# A minibinder interface on a Streptomyces NucA/NucB domain protein

The target is a Streptomyces protein containing a NucA/NucB deoxyribonuclease domain, and the sequence used may cover only one domain of it. Its binding site combines a largely nonpolar helical surface, a strand and the loop between them.

Target sequence: MRLPSSRPYPDEDEGTSSIAANIAKIQDSGPHHYGLKGKGSTLTRSTSDKNEKDNRNKACPKSRKRPPGKSCDEYPFARTNQGAARVARKDWGWAWVPEREQHQQGGFLSRFYKENRVLDGDRFWVDVRN

Starting design, an 88-residue minibinder: MEEVKEFIKKYLLKEIRMSLPGGITMTMPRSPEQYELMIKILKKFLKKAKSEEERELIRKAIRRAKRFKKLAKEEEEEEEEGGEEEER

Backbone model:
């Protein structure tokens, strides 16, 4: 029998984020598994501001009452062609996540697209570890 | 010259991988179109180069980018033909 308190590191705050858990759930559910290598197709970058806005409005409408300290997270990401405005309801989802996580993800996504010169239509995968 | 060296180090890769703490990793294979963009940028660097040493570095990078573009295009064509012939 192992002592529970002797486990290394896996219960720290930097373990599995709420956003990673949301992505995993959504990737496993609908029929297309967008972004999940080996099971679905890639996400593709969208540079359309209208598409981004439509995706966010669909997945994260302002009419939904936000709990304190939480932000609405959607997957597939708003700046992709596989977002909520363009794909069937079974292939996208949303969750309440800590605001700090959503802010960090937003910055990360902006860095990914800008620093790597991700062009409109470029394909990429999202892998989540829990 | 440092700007050119950093561009080469960052962008002349076959695959991009970035991780966010909390368990998210994004990966992107470079496409022929991305290599073509890199070649265009390298040609702009070449026009601004101030020494033959810098020009030689840039020409070498352009040849490498063209080679990677060709390989990426061949992989796309093999996928379209349904081929995994490289695995034999």
């Amino acid at each position: 029998m192992r002592l529970p308190s002797s486990r290394p590191y896996p219960d720290e705050d930097e373990g599995t984020s709420s956003i990673a858990a949301n992505i995993a759930k959504i990737q496993d559910s609908g029929p297309h598994h967008y972004g999940l290598k080996g099971k679905g197709s890639t996400l593709t970058r969208s540079t359309s501001d209208k598409n981004e806005k439509d995706n966010r409005n669909k997945a994260c409408p302002k009419s939904r009452k936000r709990p304190p300290g939480k932000s609405c997270d959607e997957y597939p990401f708003a700046r992709t062609n596989q977002g909520a405005a363009r794909v069937a309801r079974k292939d996208w989802g949303w969750a309440w996540v800590p605001e700090r996580e959503q802010h960090q993800q937003g910055g990360f996504l902006s860095r990914f697209y800008k620093e790597n010169r991700v062009l409109d239509g470029d394909r990429f995968w999202v892998d989540v570890r829990n | 010259m440092e700007e050119v060296k950093e561009f080469i180090k960052k962008y002349l890769l076959k695959e991009i991988r970035m991780s966010l703490p909390g368990g998210i990793t994004m990966t992107m294979p470079r496409s022929p179109e991305q290599y073509e963009l890199m070649i265009k940028i390298l040609k702009k660097f070449l026009k601004k180069a101030k020494s033959e040493e810098e020009r030689e570095l840039i020409r070498k990078a352009i040849r490498r980018a063209k080679r990677f573009k060709k390989l990426a295009k061949e992989e796309e064509e093999e996928e379209e033909e349904g081929g995994e012939e490289e695995e034999r």

Initially, the binder's second strand pairs with target Trp125, Asp127 and Arg129, its first strand covers target Phe108 and Phe112, and its first two helices meet the target between Glu115 and Asp122. All structures here are generated by a model, and all effects on binding are predicted from them rather than measured. Each step makes one or two substitutions in the parent, the best binder design so far.

## The helices beside the target loop

The first step, Phe7 to Met with Gln34 to Gly, is predicted to make the binder neither tighter nor looser than the parent. Either side chain at position 7 only grazes target Arg117. Gly34 gives up the glutamine's packing against target Leu119 and Asp122 and its hydrogen bond to the latter, while binder Met28 gains contact with that aspartate. The glutamine's contacts therefore seem replaceable. The parent is retained.

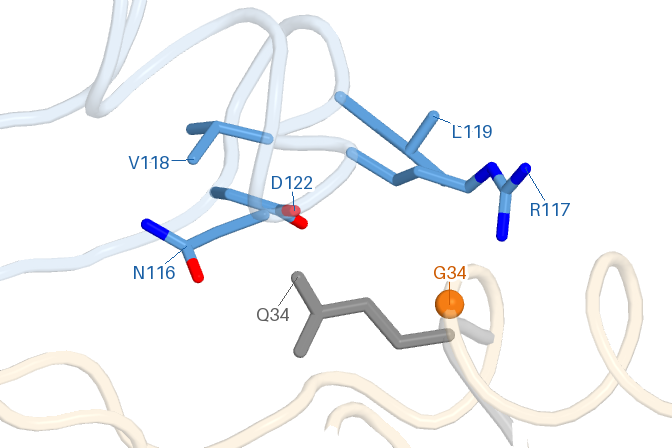
Gln34 to Gly, with the old side chain in gray, the new residue in orange and target Asn116, Arg117, Val118, Leu119 and Asp122 in blue. Dashes in these pictures mark polar contacts in a single prediction; the text goes by what most predictions agree on, which may be fewer bonds.

The Leu37 to Phe variant is expected to bind about as well as the parent, which stays. Leu37, in the second helix, rests against target Arg117, whereas the ring finds no steady partner. Binder Leu20 also loses contact with target Gln105, apparently at little cost.

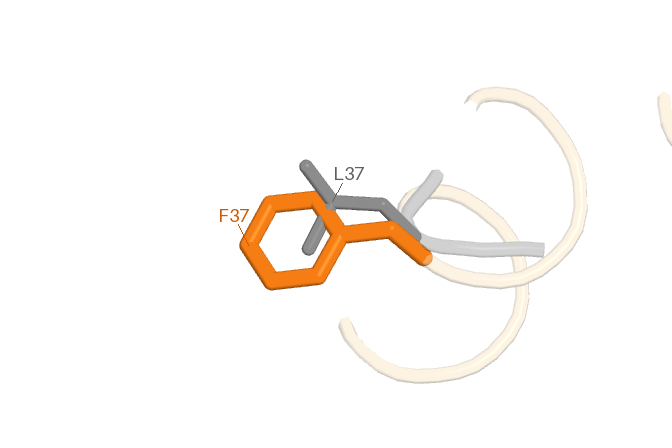
Leu37 to Phe, with the old binder laid onto the new pose and no target residue near enough to draw.

Glu33 to Lys probably leaves the binder binding more tightly, according to the prediction, and is carried forward. Both side chains merely brush target Leu119, but binder Ser31 gains a hydrogen bond to target Asp122. Reversing the charge may help this end of the second helix settle near the acidic target residue.

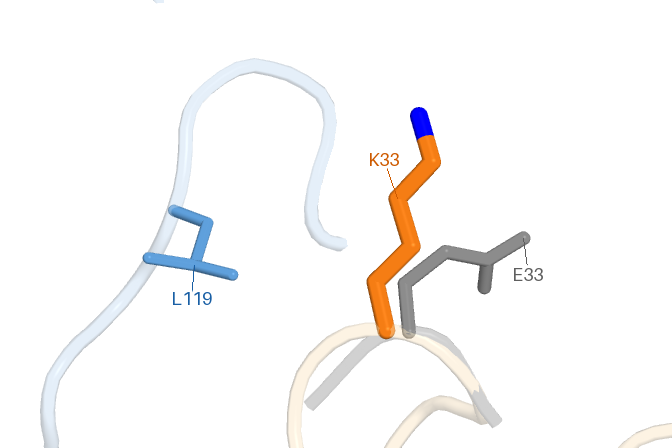
Glu33 to Lys, beside target Leu119.

Predicted binding, given Lys10 to Arg, stays level, and the lysine is kept. This first-helix residue forms a salt bridge with target Glu115 in the starting design but scarcely reaches it in the parent. Arginine makes no steady contact, so little appears to be lost.

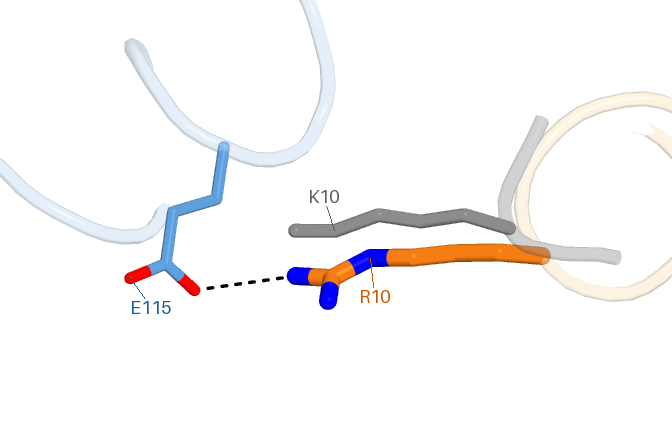
Lys10 to Arg, beside target Glu115.

With Gln34 to Ser applied, computed binding is enhanced, giving a new parent. Serine keeps the hydrogen bond to target Asp122 but gives up the glutamine's packing and its bond to the backbone of target Arg117. A short polar side chain may supply the remaining bond with less crowding, whereas glycine has no side chain to offer it.

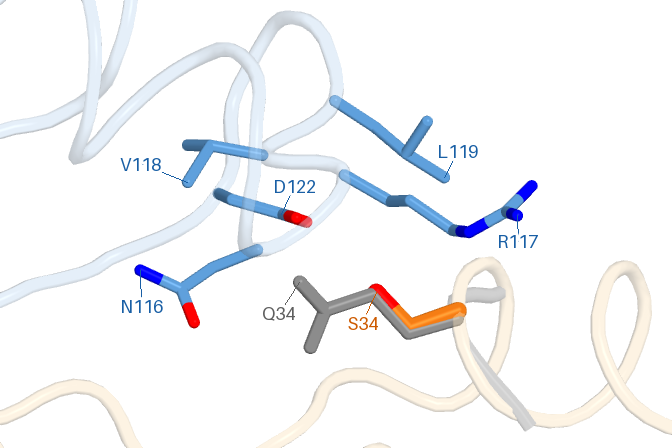
Gln34 to Ser, among target Arg117, Leu119 and Asp122.

## The second strand and its surroundings

Scoring Ile24 to Asn predicts much poorer binding, and the parent stands. Ile24 packs against a nonpolar helical patch formed by target Ile19, Ala20 and Ile23. The variant adopts a different pose, with Asn24 against target Phe108 and hydrogen-bonded to target Glu115. A polar amide is presumably ill suited to burial in the original patch.

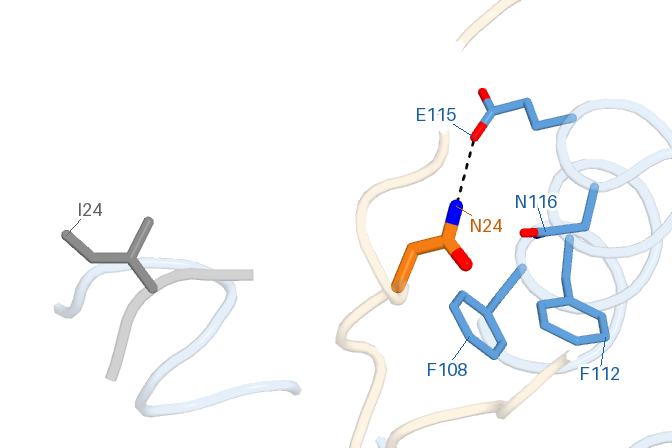
Ile24 to Asn, with the old binder laid onto the new pose, near target Phe108, Phe112, Glu115 and Asn116.

Met28 to Leu is predicted neither to tighten nor to loosen binding, and is not adopted. Both residues pack against target Val118 and Phe124, and leucine exchanges contact with target Asp122 for target Phe112. Nonpolar side chains of this size seem to serve about equally.

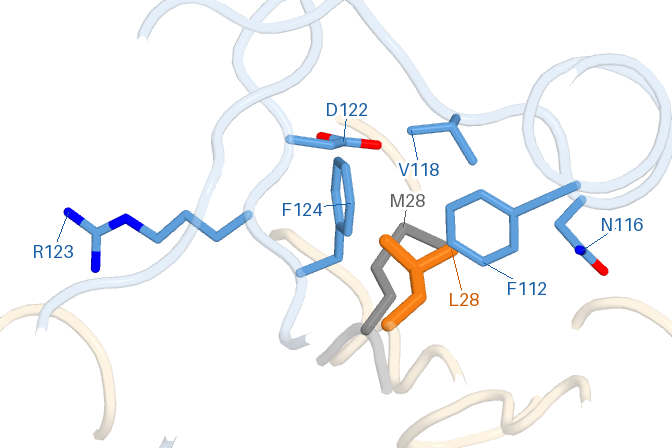
Met28 to Leu, among target Phe112, Val118, Asp122 and Phe124.

The Ile24 to Lys variant is expected to bind far less tightly than the parent and is discarded. The pose again changes, and lysine has no steady target contact. Together with the asparagine result, this suggests that nonpolar packing at position 24 holds the binder in register.

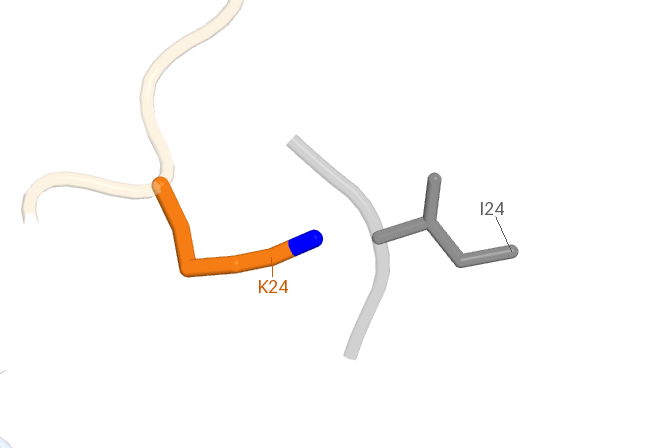
Ile24 to Lys, with the old binder laid onto the new pose and no target residue within drawing range.

Together, Met28 to Phe and Met38 to Asp probably leave the modelled binder binding more tightly, and both enter the parent. Phe28 retains target Val118 and Phe124 and trades target Asp122 for the rings of target Phe112 and Tyr113. In the second helix, Asp38 forms a salt bridge with target Arg117, where methionine had no steady partner. Nearby packing also rearranges, with binder Ile16 reaching target Phe112 and binder Met18 reaching target Leu109. Fuller aromatic packing and charge pairing are both plausible causes, and this step cannot separate them.

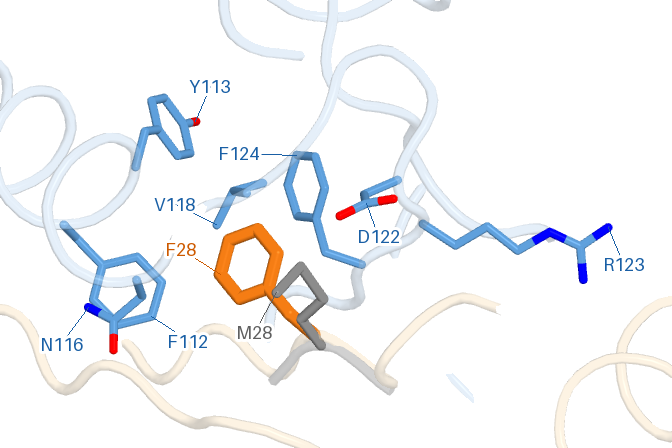
Met28 to Phe, among target Phe112, Tyr113, Val118 and Phe124.

Given Met26 to Glu, predicted binding drops sharply, so methionine stays. Met26 lies against target Phe77, Leu109 and Phe124. The variant cannot be placed reliably, leaving its contacts unknown, but burying a carboxylate among these nonpolar residues is likely to be costly.

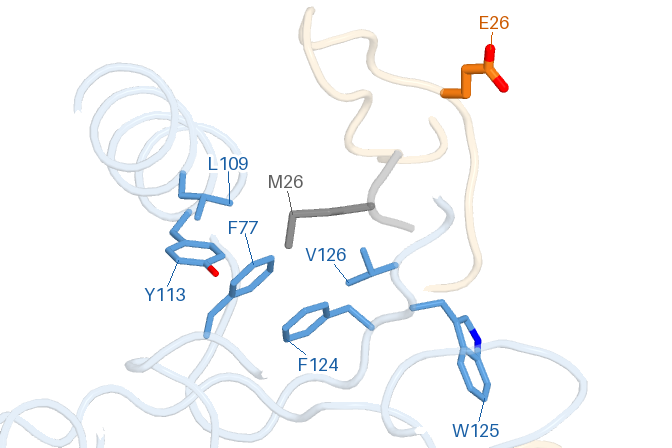
Met26 to Glu, with the variant laid onto the parent's pose, near target Phe77, Leu109 and Phe124.

With Thr27 to Phe applied, binding is predicted to be reduced, and the parent is kept. Backbone pairing with target Trp125 persists, and the ring adds packing against that residue and target Asp127. However, binder Lys10 loses a hydrogen bond to the backbone of target Glu115, and binder Ile16 and Met18 lose their recently gained contacts. These losses may outweigh the added packing.

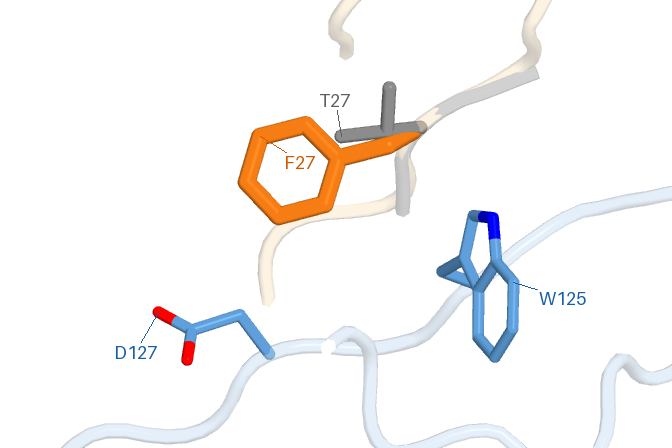
Thr27 to Phe, beside target Trp125 and Asp127.

## The strands, their loops and the first helix

Scoring Pro21 to Tyr points to poorer predicted binding, so proline remains. Pro21, in the turn between the strands, lies against target Phe108, whereas tyrosine reaches target Pro10 and Asp13. Binder Ile16, Met18 and Phe28 each lose some packing, which suggests that proline's rigid turn helps seat both strands.

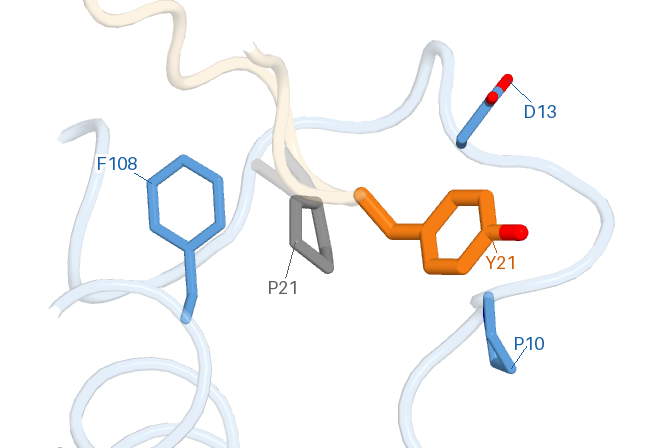
Pro21 to Tyr, near target Pro10, Asp13 and Phe108.

Phe7 to Trp is predicted to make a far looser binder than the parent and is set aside. Both rings only skim target Arg117, yet hydrogen bonds are lost from binder Lys10 to target Glu115 and from binder Ser34 to target Arg117, its partner in this parent. The direct contacts do not explain so large an effect. Since methionine appeared tolerated earlier, the bulkier indole may disturb the arrangement of the binder's helices.

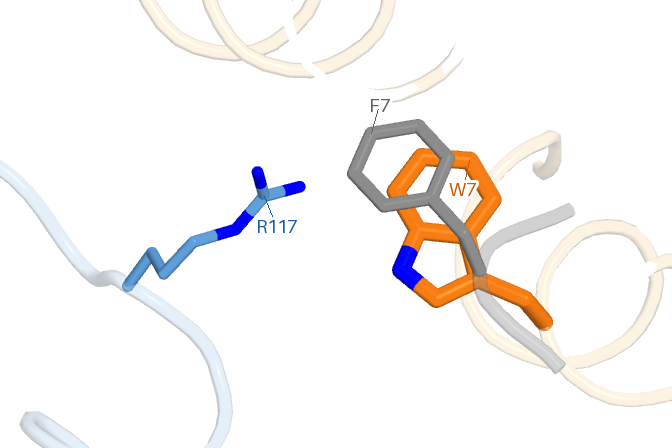
Phe7 to Trp, beside target Arg117.

The variant combining Thr25 to Lys and Pro29 to Gln is expected to bind less tightly, and neither substitution is kept. Position 25 still pairs with target Asp127, and Gln29 forms hydrogen bonds with target Arg123, which proline hardly contacted. At the strand's other end, binder Gly23 loses its pairing with target Arg129. That loss may matter, but neither substitution can be singled out.

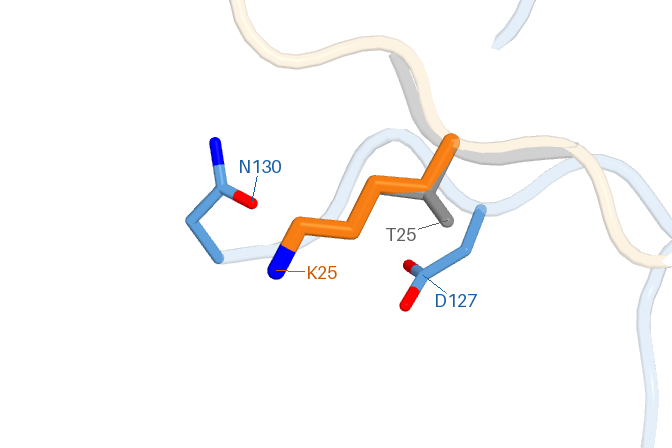
Thr25 to Lys, beside target Asp127 and Asn130.

Ser31 to Leu probably leaves the modelled binder binding much less tightly, and serine is retained. In the loop after the second strand, leucine cannot reproduce the hydroxyl's hydrogen bond to target Asp122. The pose shifts, and although binder Arg64 gains a salt bridge to that aspartate, binder Lys10 and Tyr11 lose interactions with target Glu115 and Arg117. The small polar residue may help position this side of the interface.

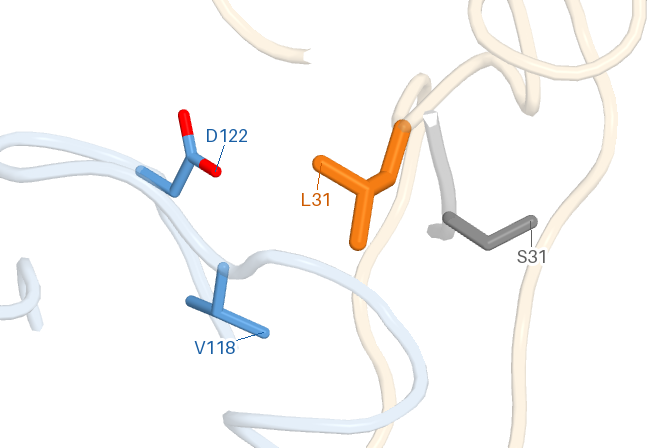
Ser31 to Leu, with the old binder laid onto the new pose, near target Val118 and Asp122.

Computed binding, given Met18 to Tyr, drops, and the parent is unchanged. This first-strand position keeps contact with target Phe112 but exchanges target Leu109 for target Arg111, while binder Ile16 and Leu20 lose some packing. Flexible methionine may fit this helical surface better than a rigid ring with a polar tip.

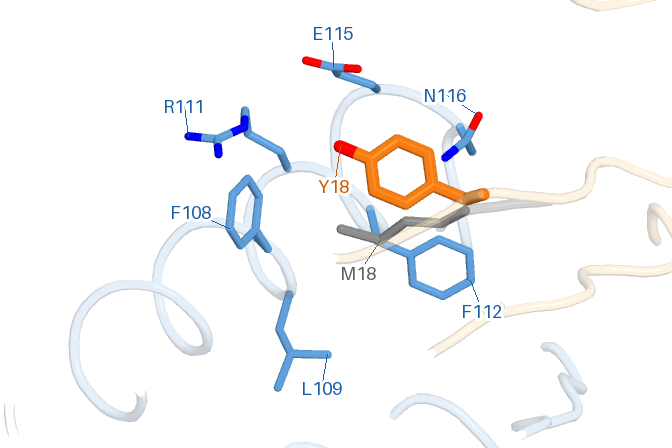
Met18 to Tyr, among target Phe108, Leu109, Arg111 and Phe112.

## The interface as a whole

The best design carries Met28 to Phe, Glu33 to Lys, Gln34 to Ser and Met38 to Asp. It is predicted to bind far better than the starting design, and its interface is modelled with confidence.

Final sequence: MEEVKEFIKKYLLKEIRMSLPGGITMTFPRSPKSYELDIKILKKFLKKAKSEEERELIRKAIRRAKRFKKLAKEEEEEEEEGGEEEER

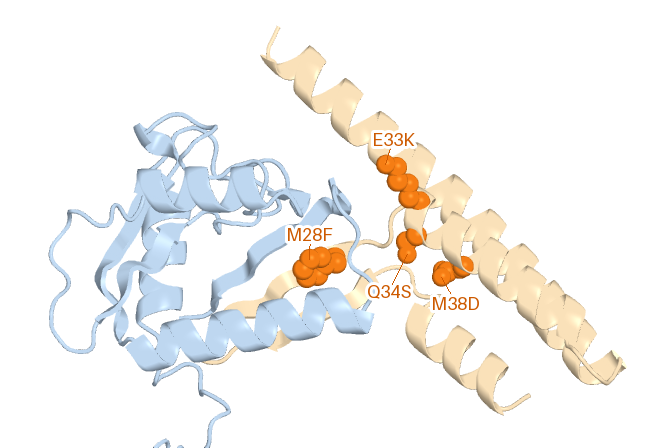
The final complex, with the target in pale blue, the binder in pale orange and side chains that differ from the start as orange spheres.

The predictions favor a binder strand paired with target Trp125, Asp127 and Arg129 and anchored by nonpolar side chains. Binder Ile24 covers target Ile19, Ala20 and Ile23, and binder Met26 meets target Phe77, Leu109 and Phe124. Binder position 28 accepts methionine or leucine, with phenylalanine favored when accompanied by Asp38 opposite target Arg117. Binder Met18 and Pro21 extend the packing along the target helix. Near target Asp122 and Arg117, the preference is for small polar side chains at binder positions 31 and 34, and for lysine over glutamate at 33.

The predictions most strongly disfavor polar or charged residues at binder position 24, an acid at 26, tryptophan at 7 and leucine at 31. They also disfavor the aromatic rings tried at 18, 21 and 27, and Lys25 combined with Gln29, even though each of these variants forms new contacts.